Student: The target is ribosome-binding factor A from Eubacteriales: MSYQRAERIAEEIKRELSDILRSHVRDPRITEMVSVVKVEVSKDLRHAKIYVSVLGDKEEKQKTMEGLDRATGFIRKELGQRLGLRYVPEIRFILDESIEYSIHIAQKIEELKKKEQDENQ

The starting binder is: QSVAAQLVMFYAELALSQAETLEAYLIEIRRLIRFLKRKIREDPGDEDLKANLRYFKQLFREVKRAIAAQ

Backbone model:
């Protein structure tokens, strides 16, 4: 029961937060190139981890994450209003770099494999 | 298939999948086009970024036509 409710709330947060970030956040530190990857809500419904993808260099990513942390109160208020929740989960933003890491590793592996082939021929 | 171009396409798929209206879709495409123009200025030799830009410019036109047809 708690898993299903937490998962349902997470899906609702993801949908509403995507719109909030697109339309209602006006912090100049937050790049427009930010998107929600997934949302995880704790079993007790008190905490939400919000994984975001940021397209940009290190500085843009860092400034965006700082801006999101500063905007947490505003975002939590907006979510409460949209979802009709009396007690909105406490939110925390986490930068998701897993795909970027995988792409860089795959590129490195290809470069090493190509170097070995060229040296053996 | 530069790393930069792959990241743009992954991000685009994520961002566009969350757009629930044609207007939201258009906003995300416009943002992608702006980002690509900046990155191409920073790395003008990346032909994959240029190909991405052409793709999103065409998509932008198609979405505008769809909005106008409503």
């Amino acid at each position: 029961m708690s898993y299903q409710r937490a998962e349902r709330i997470a899906e609702e947060i993801k949908r509403e937060l995507s719109d909030i970030l697109r339309s209602h956040v006006r912090d100049p530190r937050i790049t427009e190139m930010v998107s929600v990857v997934k949302v995880e809500v704790s079993k007790d419904l008190r905490h939400a981890k919000i994984y975001v993808s940021v397209l940009g260099d290190k500085e843009e990513k860092q400034k965006t994450m700082e801006g999101l942390d500063r905007a947490t109160g505003f975002i939590r208020k907006e979510l409460g209003q949209r979802l009709g929740l009396r007690y909105v989960p406490e939110i925390r933003f986490i930068l998701d770099e897993s795909i970027e890491y995988s792409i860089h590793i795959a590129q490195k592996i290809e470069e090493l494999k190509k170097k070995e082939q060229d040296e053996n021929q | 298939q530069s790393v930069a171009a792959q990241l743009v396409m992954f991000y685009a798929e994520l961002a566009l999948s969350q757009a629930e209206t044609l207007e939201a879709y258009l906003i995300e495409i416009r943002r992608l086009i702006r980002f690509l123009k900046r990155k191409i200025r920073e790395d003008p030799g990346d032909e994959d970024l240029k190909a991405n830009l052409r793709y999103f410019k065409q998509l932008f036109r198609e979405v505008k036509r769809a909005i106008a047809a409503q």

All structures and binding outcomes here are computed predictions, not measurements.

Does the mutant with binder Glu28 to Tyr bind the target less or more avidly than the starting design?

Tutor: Less avidly, by prediction. Glu28, in helix 2, forms a salt bridge with target Arg22. Tyrosine touches and hydrogen-bonds to that arginine but lacks the negative charge, which may explain the drop. The starting design remains the parent, meaning the best so far.

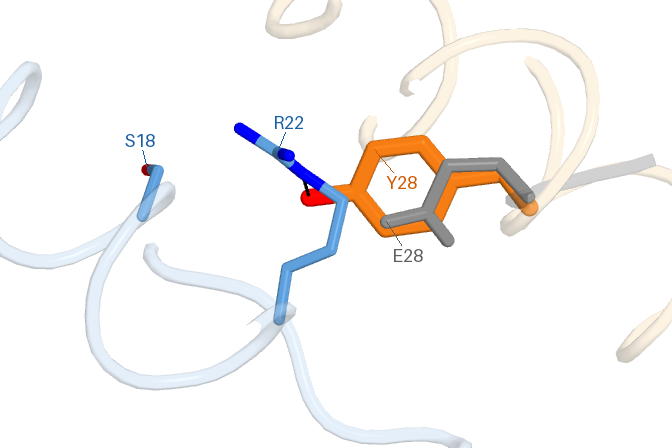
Glu28 to Tyr near target Ser18 and Arg22, with the old side chain gray, the new one orange and target residues blue. The close-ups each come from a single predicted structure, whose polar contacts are dashed; the text follows the consensus of the predictions, so the two can differ.

Student: Will Glu28 to Asp let the binder engage the target more strongly?

Tutor: No, far less strongly in the model. The salt bridge to target Arg22 survives, but other contacts rearrange: binder Leu14 loses target Val37, and binder Gln18 loses its hydrogen bond to target Ser18. Perhaps the shorter acid reaches its partner only by shifting the binder.

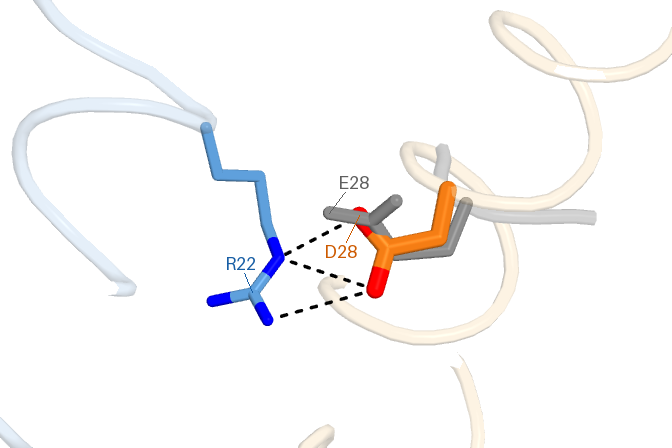
Glu28 to Asp beside target Arg22.

Student: True or false: Leu14 to Ser would boost the binder's affinity.

Tutor: False; predicted affinity goes down sharply. Leu14, in helix 1, rests against Ser35 and Val37 on a target strand. The serine mutant cannot be placed reliably, so its contacts are unknown, but a small polar group probably cannot replace leucine's hydrophobic bulk.

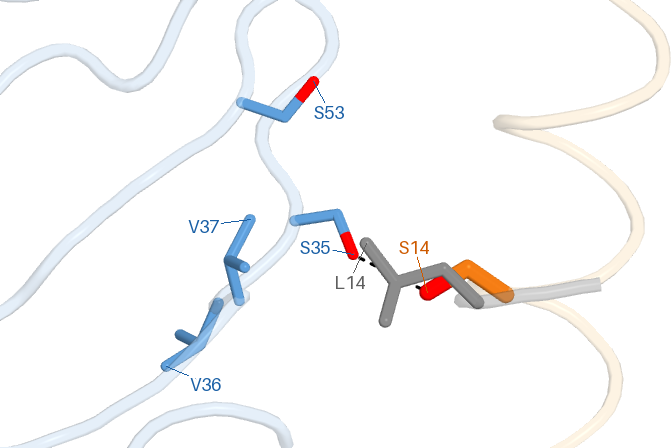
Leu14 to Ser with target Ser35, Val36, Val37 and Ser53.

Student: Describe the change in predicted affinity from Phe10 to Val.

Tutor: Predicted affinity holds about steady, so the parent stays. Phe10, in helix 1, touches target Ile99, while valine touches both Ile99 and Ile103. The aromatic ring appears dispensable, and the added contact brings no clear benefit.

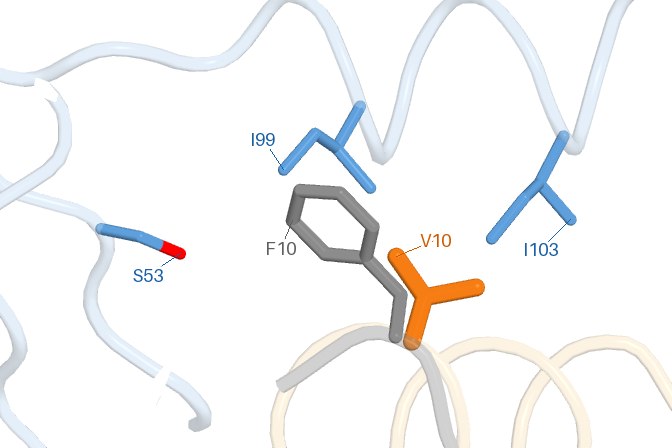
Phe10 to Val near target Ile99 and Ile103.

Student: What's the binding outcome of Arg31 to Lys?

Tutor: A predicted improvement, and this mutant becomes the parent. Arg31, in helix 2, lies against target Arg22 and Glu32, hydrogen-bonding to the former's backbone and forming a salt bridge with the latter. Lysine keeps only the packing against Glu32, so the contacts do not explain the gain.

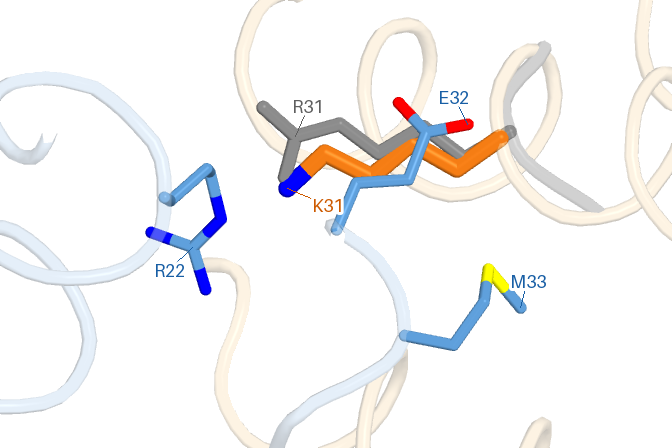
Arg31 to Lys among target Arg22, Glu32 and Met33.

Student: Does the Phe10 to Gly mutant bind less or more avidly than this parent?

Tutor: More avidly, the prediction says, so Gly10 is carried forward. Contact with target Ile99 almost vanishes, and binder Val3 loses its contacts, but binder Tyr11 gains hydrogen bonds to target Ser35 and the Met33 backbone. Glycine usually destabilizes helices, yet removing the side chain here may let the neighboring tyrosine settle better.

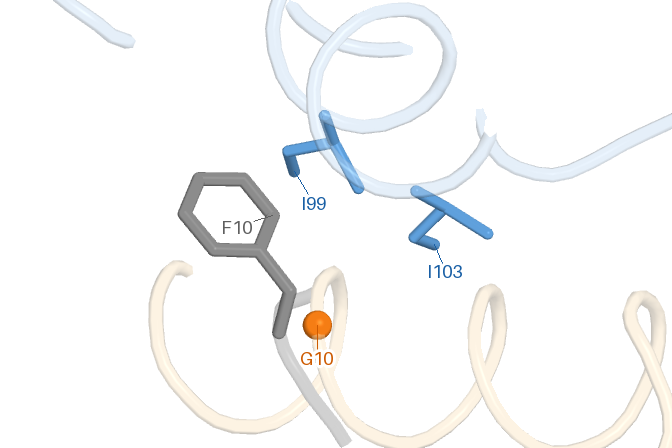
Phe10 to Gly near target Ile99 and Ile103.

Student: Will Gln18 to Val make the binder engage more strongly?

Tutor: No, it is expected to bind about as strongly, and the parent stays. Binder Gln18, in helix 1, hydrogen-bonds to target Ser18 and the Val36 backbone. Valine simply rests against that serine. Those bonds may offer little net gain, since polar groups give up water to form them.

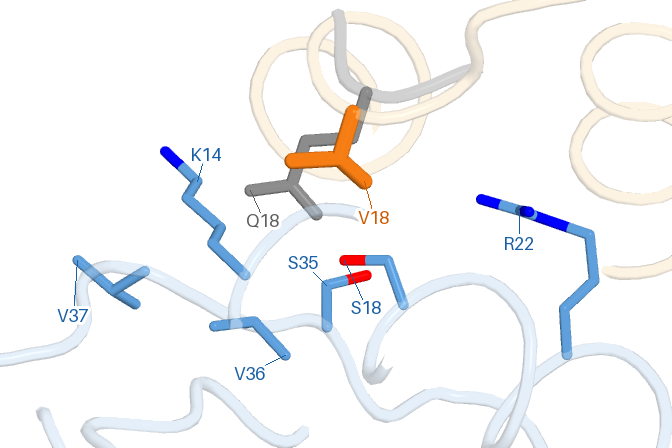
Gln18 to Val with target Ser18, Ser35 and Val36.

Student: True or false: Gln18 to Trp would raise affinity.

Tutor: False; computed affinity goes down. Tryptophan keeps the bond to the target's Val36 backbone and lies against its Lys14 and Ser18, but the hydrogen bond to Ser18 goes, as does the one from binder Tyr11 to target Ser35. The large ring system may be awkward to accommodate.

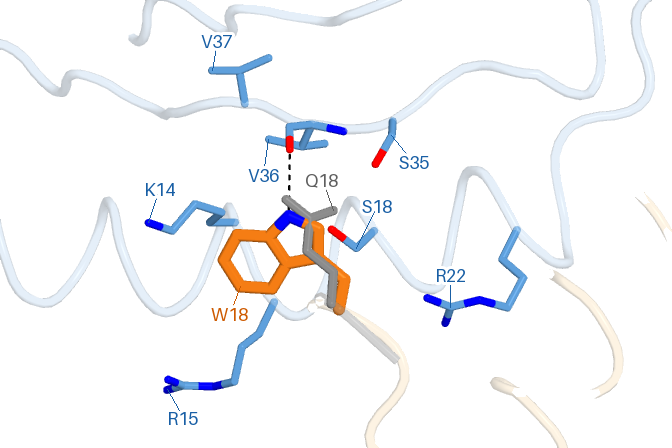
Gln18 to Trp with target Lys14, Ser18 and Val36.

Student: How does predicted affinity change with Phe35 to Ile?

Tutor: Predicted affinity falls steeply. Phe35, in helix 2, covers target Met33 and Leu55. No trustworthy bound arrangement emerges for the mutant. Isoleucine is also hydrophobic, so the inference is that this patch needs the reach or flat face of the ring.

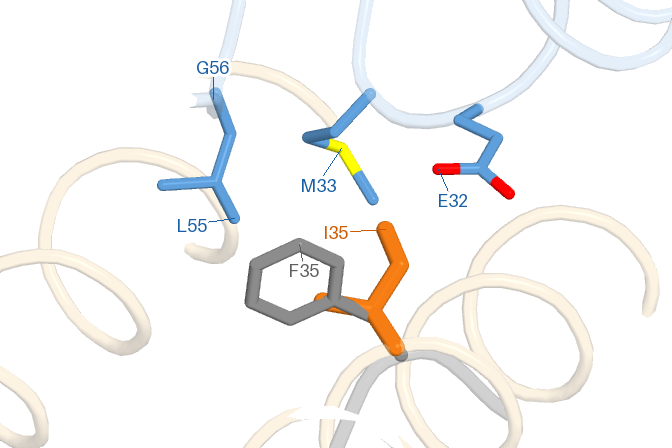
Phe35 to Ile near target Met33, Leu55 and Gly56.

Student: What's the binding outcome of Leu7 to Gln?

Tutor: A predicted reduction. Leu7, in helix 1, nestles against Glu100 and Ile103 on a target helix. Glutamine only grazes target Leu55 and Glu100, suggesting that a polar amide is a poor substitute for leucine's nonpolar tip here.

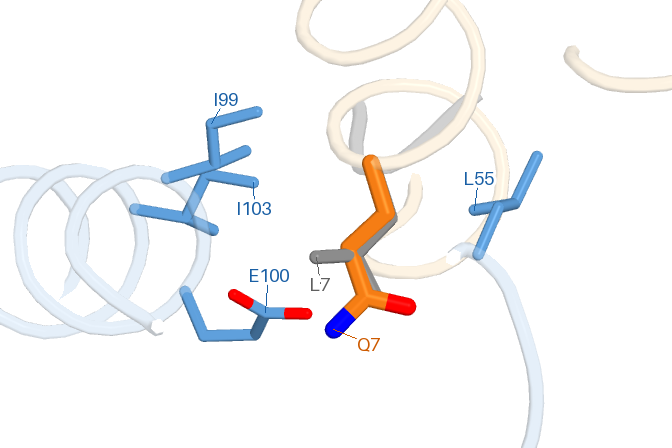
Leu7 to Gln with target Leu55, Glu100 and Ile103.

Student: Does the Gln18 to His mutant bind less or more avidly than the parent?

Tutor: About equally avidly in the model, so it is not adopted. Like tryptophan, histidine keeps the bond to target Val36, trades the Ser18 hydrogen bond for contact with Lys14 and Ser18, and costs binder Tyr11 its bond to target Ser35. The contacts do not separate these two mutants; the smaller ring may just fit more easily.

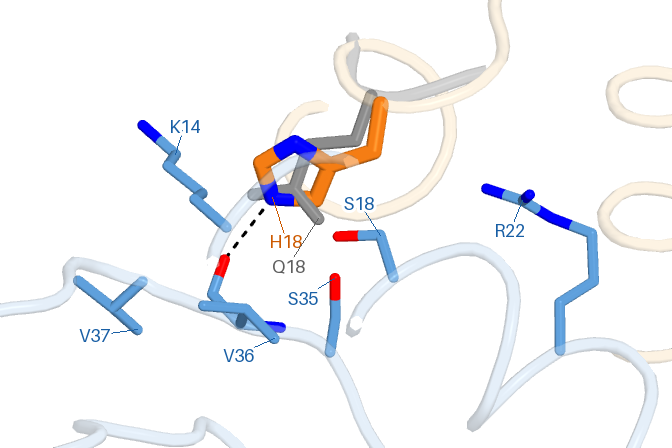
Gln18 to His with target Lys14, Ser18 and Val36.

Student: Will the reversal Lys31 to Arg let the binder engage more strongly?

Tutor: No, less strongly by prediction. Where lysine only leans on target Glu32, arginine restores the salt bridge, along with the contact and backbone hydrogen bond to target Arg22. Lysine is thus preferred with either Phe10 or Gly10 in the binder. A richer set of contacts need not mean a better design.

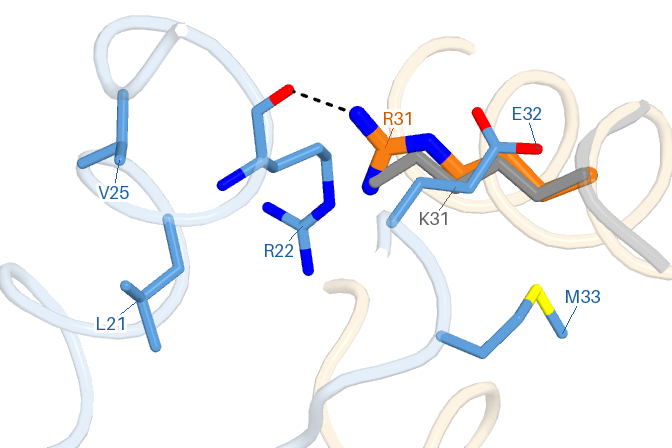
Lys31 to Arg among target Arg22, Glu32 and Met33.

Student: True or false: Tyr11 to Val would boost affinity.

Tutor: False; modelled affinity drops a long way. Tyr11, in helix 1, lies across target Met33, Val34, Ser35 and Leu55, hydrogen-bonding to Ser35 and the backbones of Met33 and Val34. Valine, short and without a hydroxyl, reaches only Leu55. New contacts from binder Lys31 to target Glu32 and Met33 evidently do not compensate.

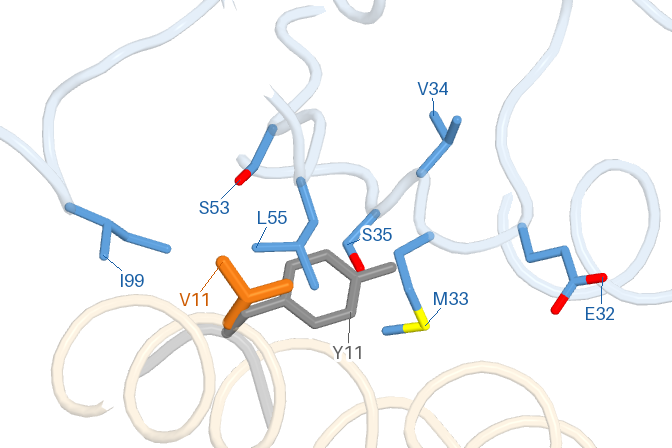
Tyr11 to Val with target Met33, Val34, Ser35 and Leu55.

Student: Describe what Leu14 to Gln does to predicted affinity.

Tutor: Predicted affinity falls sharply. Glutamine retains contact with target Val37 but loses Ser35. Binder Tyr11 also loses its bond to that serine, and binder Glu20 its salt bridge with target Arg15. With both serine and the longer glutamine faring so poorly, position 14 seems to need nonpolar character as well as size.

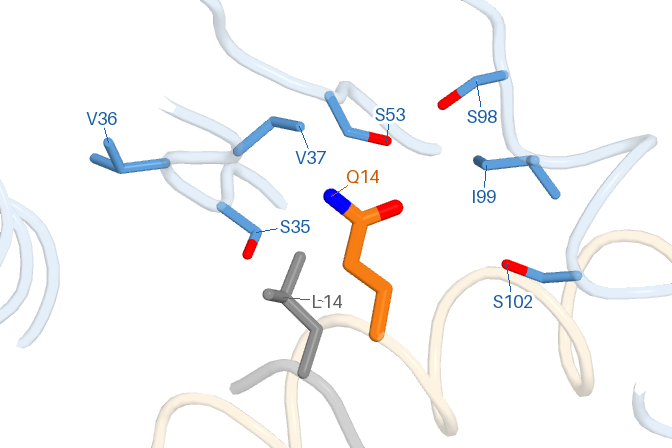
Leu14 to Gln near target Ser35 and Val37.

Student: What's the binding outcome of Leu32 to Phe?

Tutor: A reduction in computed binding. Either side chain touches target Met33 from helix 2, but in the mutant, binder Tyr11 trades its backbone bonds with target Met33 and Val34 for one with Val54. The larger ring may indirectly push the tyrosine from its preferred seat.

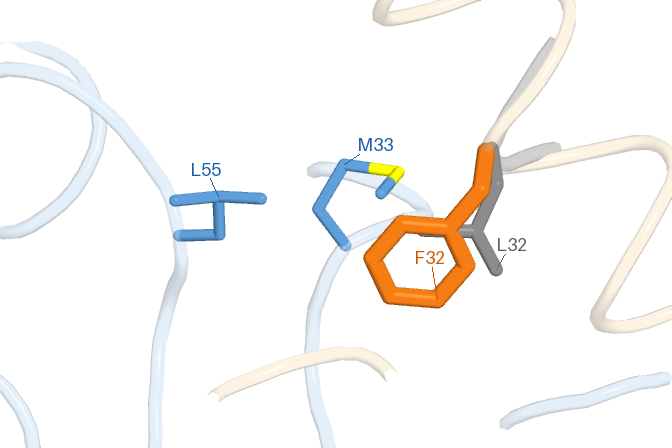
Leu32 to Phe beside target Met33 and Leu55.

Student: Does the Gln18 to Asn mutant bind less or more avidly than the parent?

Tutor: More avidly, as modelled, and it becomes the parent. Asparagine keeps the bond to the target's Val36 backbone and loses the one to target Ser18, while its own backbone gains a hydrogen bond to target Arg22. An amide one carbon shorter may let this end of helix 1 sit more snugly.

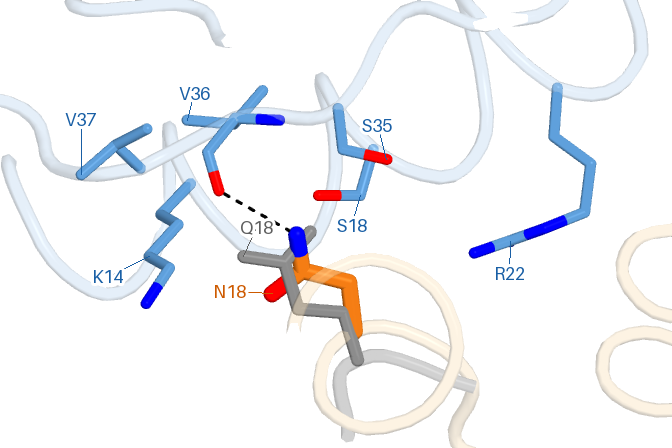
Gln18 to Asn with target Ser18, Arg22 and Val36.

Student: Will Gly10 to Ile let the binder engage more strongly?

Tutor: No, the prediction is less strongly. Glycine scarcely reaches target Ile99, whereas isoleucine presses against Ile99 and Ile103. That looks like a good hydrophobic match, but together with the phenylalanine and valine results it suggests that bulk here costs more than it gains.

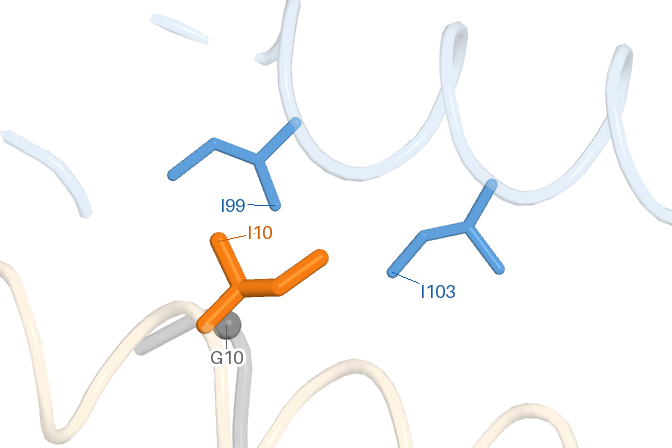
Gly10 to Ile near target Ile99 and Ile103.

Student: True or false: Arg38 to Lys would increase affinity.

Tutor: False; expected affinity stays about level, and Arg38 is kept. Both side chains form a salt bridge from helix 2 to target Glu60, so either positive group appears to serve.

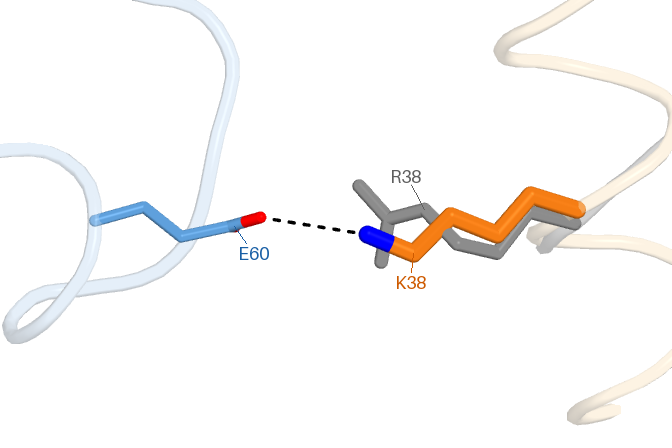
Arg38 to Lys beside target Glu60.

Student: Which design ranks best overall?

Tutor: The one combining Arg31 to Lys, Phe10 to Gly and Gln18 to Asn. It is predicted to bind far better than the start, and its interface is modelled with confidence. Its sequence is: QSVAAQLVMGYAELALSNAETLEAYLIEIRKLIRFLKRKIREDPGDEDLKANLRYFKQLFREVKRAIAAQ

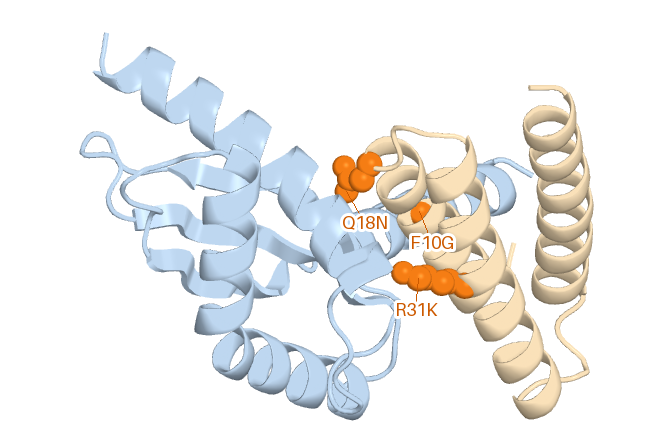
The whole final complex, with the target pale blue, the binder pale orange and side chains that differ from the start as orange spheres.

Student: What does this target want from a binder?

Tutor: The predictions favor three main anchors: Tyr11, with its ring and hydroxyl against target Met33 through Ser35; a nonpolar Leu14 against target Ser35 and Val37; and an aromatic Phe35 over target Met33 and Leu55. In support, they favor leucines at binder positions 7 and 32, and Glu28, whose charge and length both seem to suit target Arg22.

Elsewhere on the binder, they prefer glycine at 10, asparagine at 18 and lysine over arginine at 31, while either positive residue suits 38. They argue against polar replacements at 7 and 14, losing the rings at 11 and 35, and extra bulk such as isoleucine at 10, tryptophan at 18 or phenylalanine at 32, even when it brings new contacts.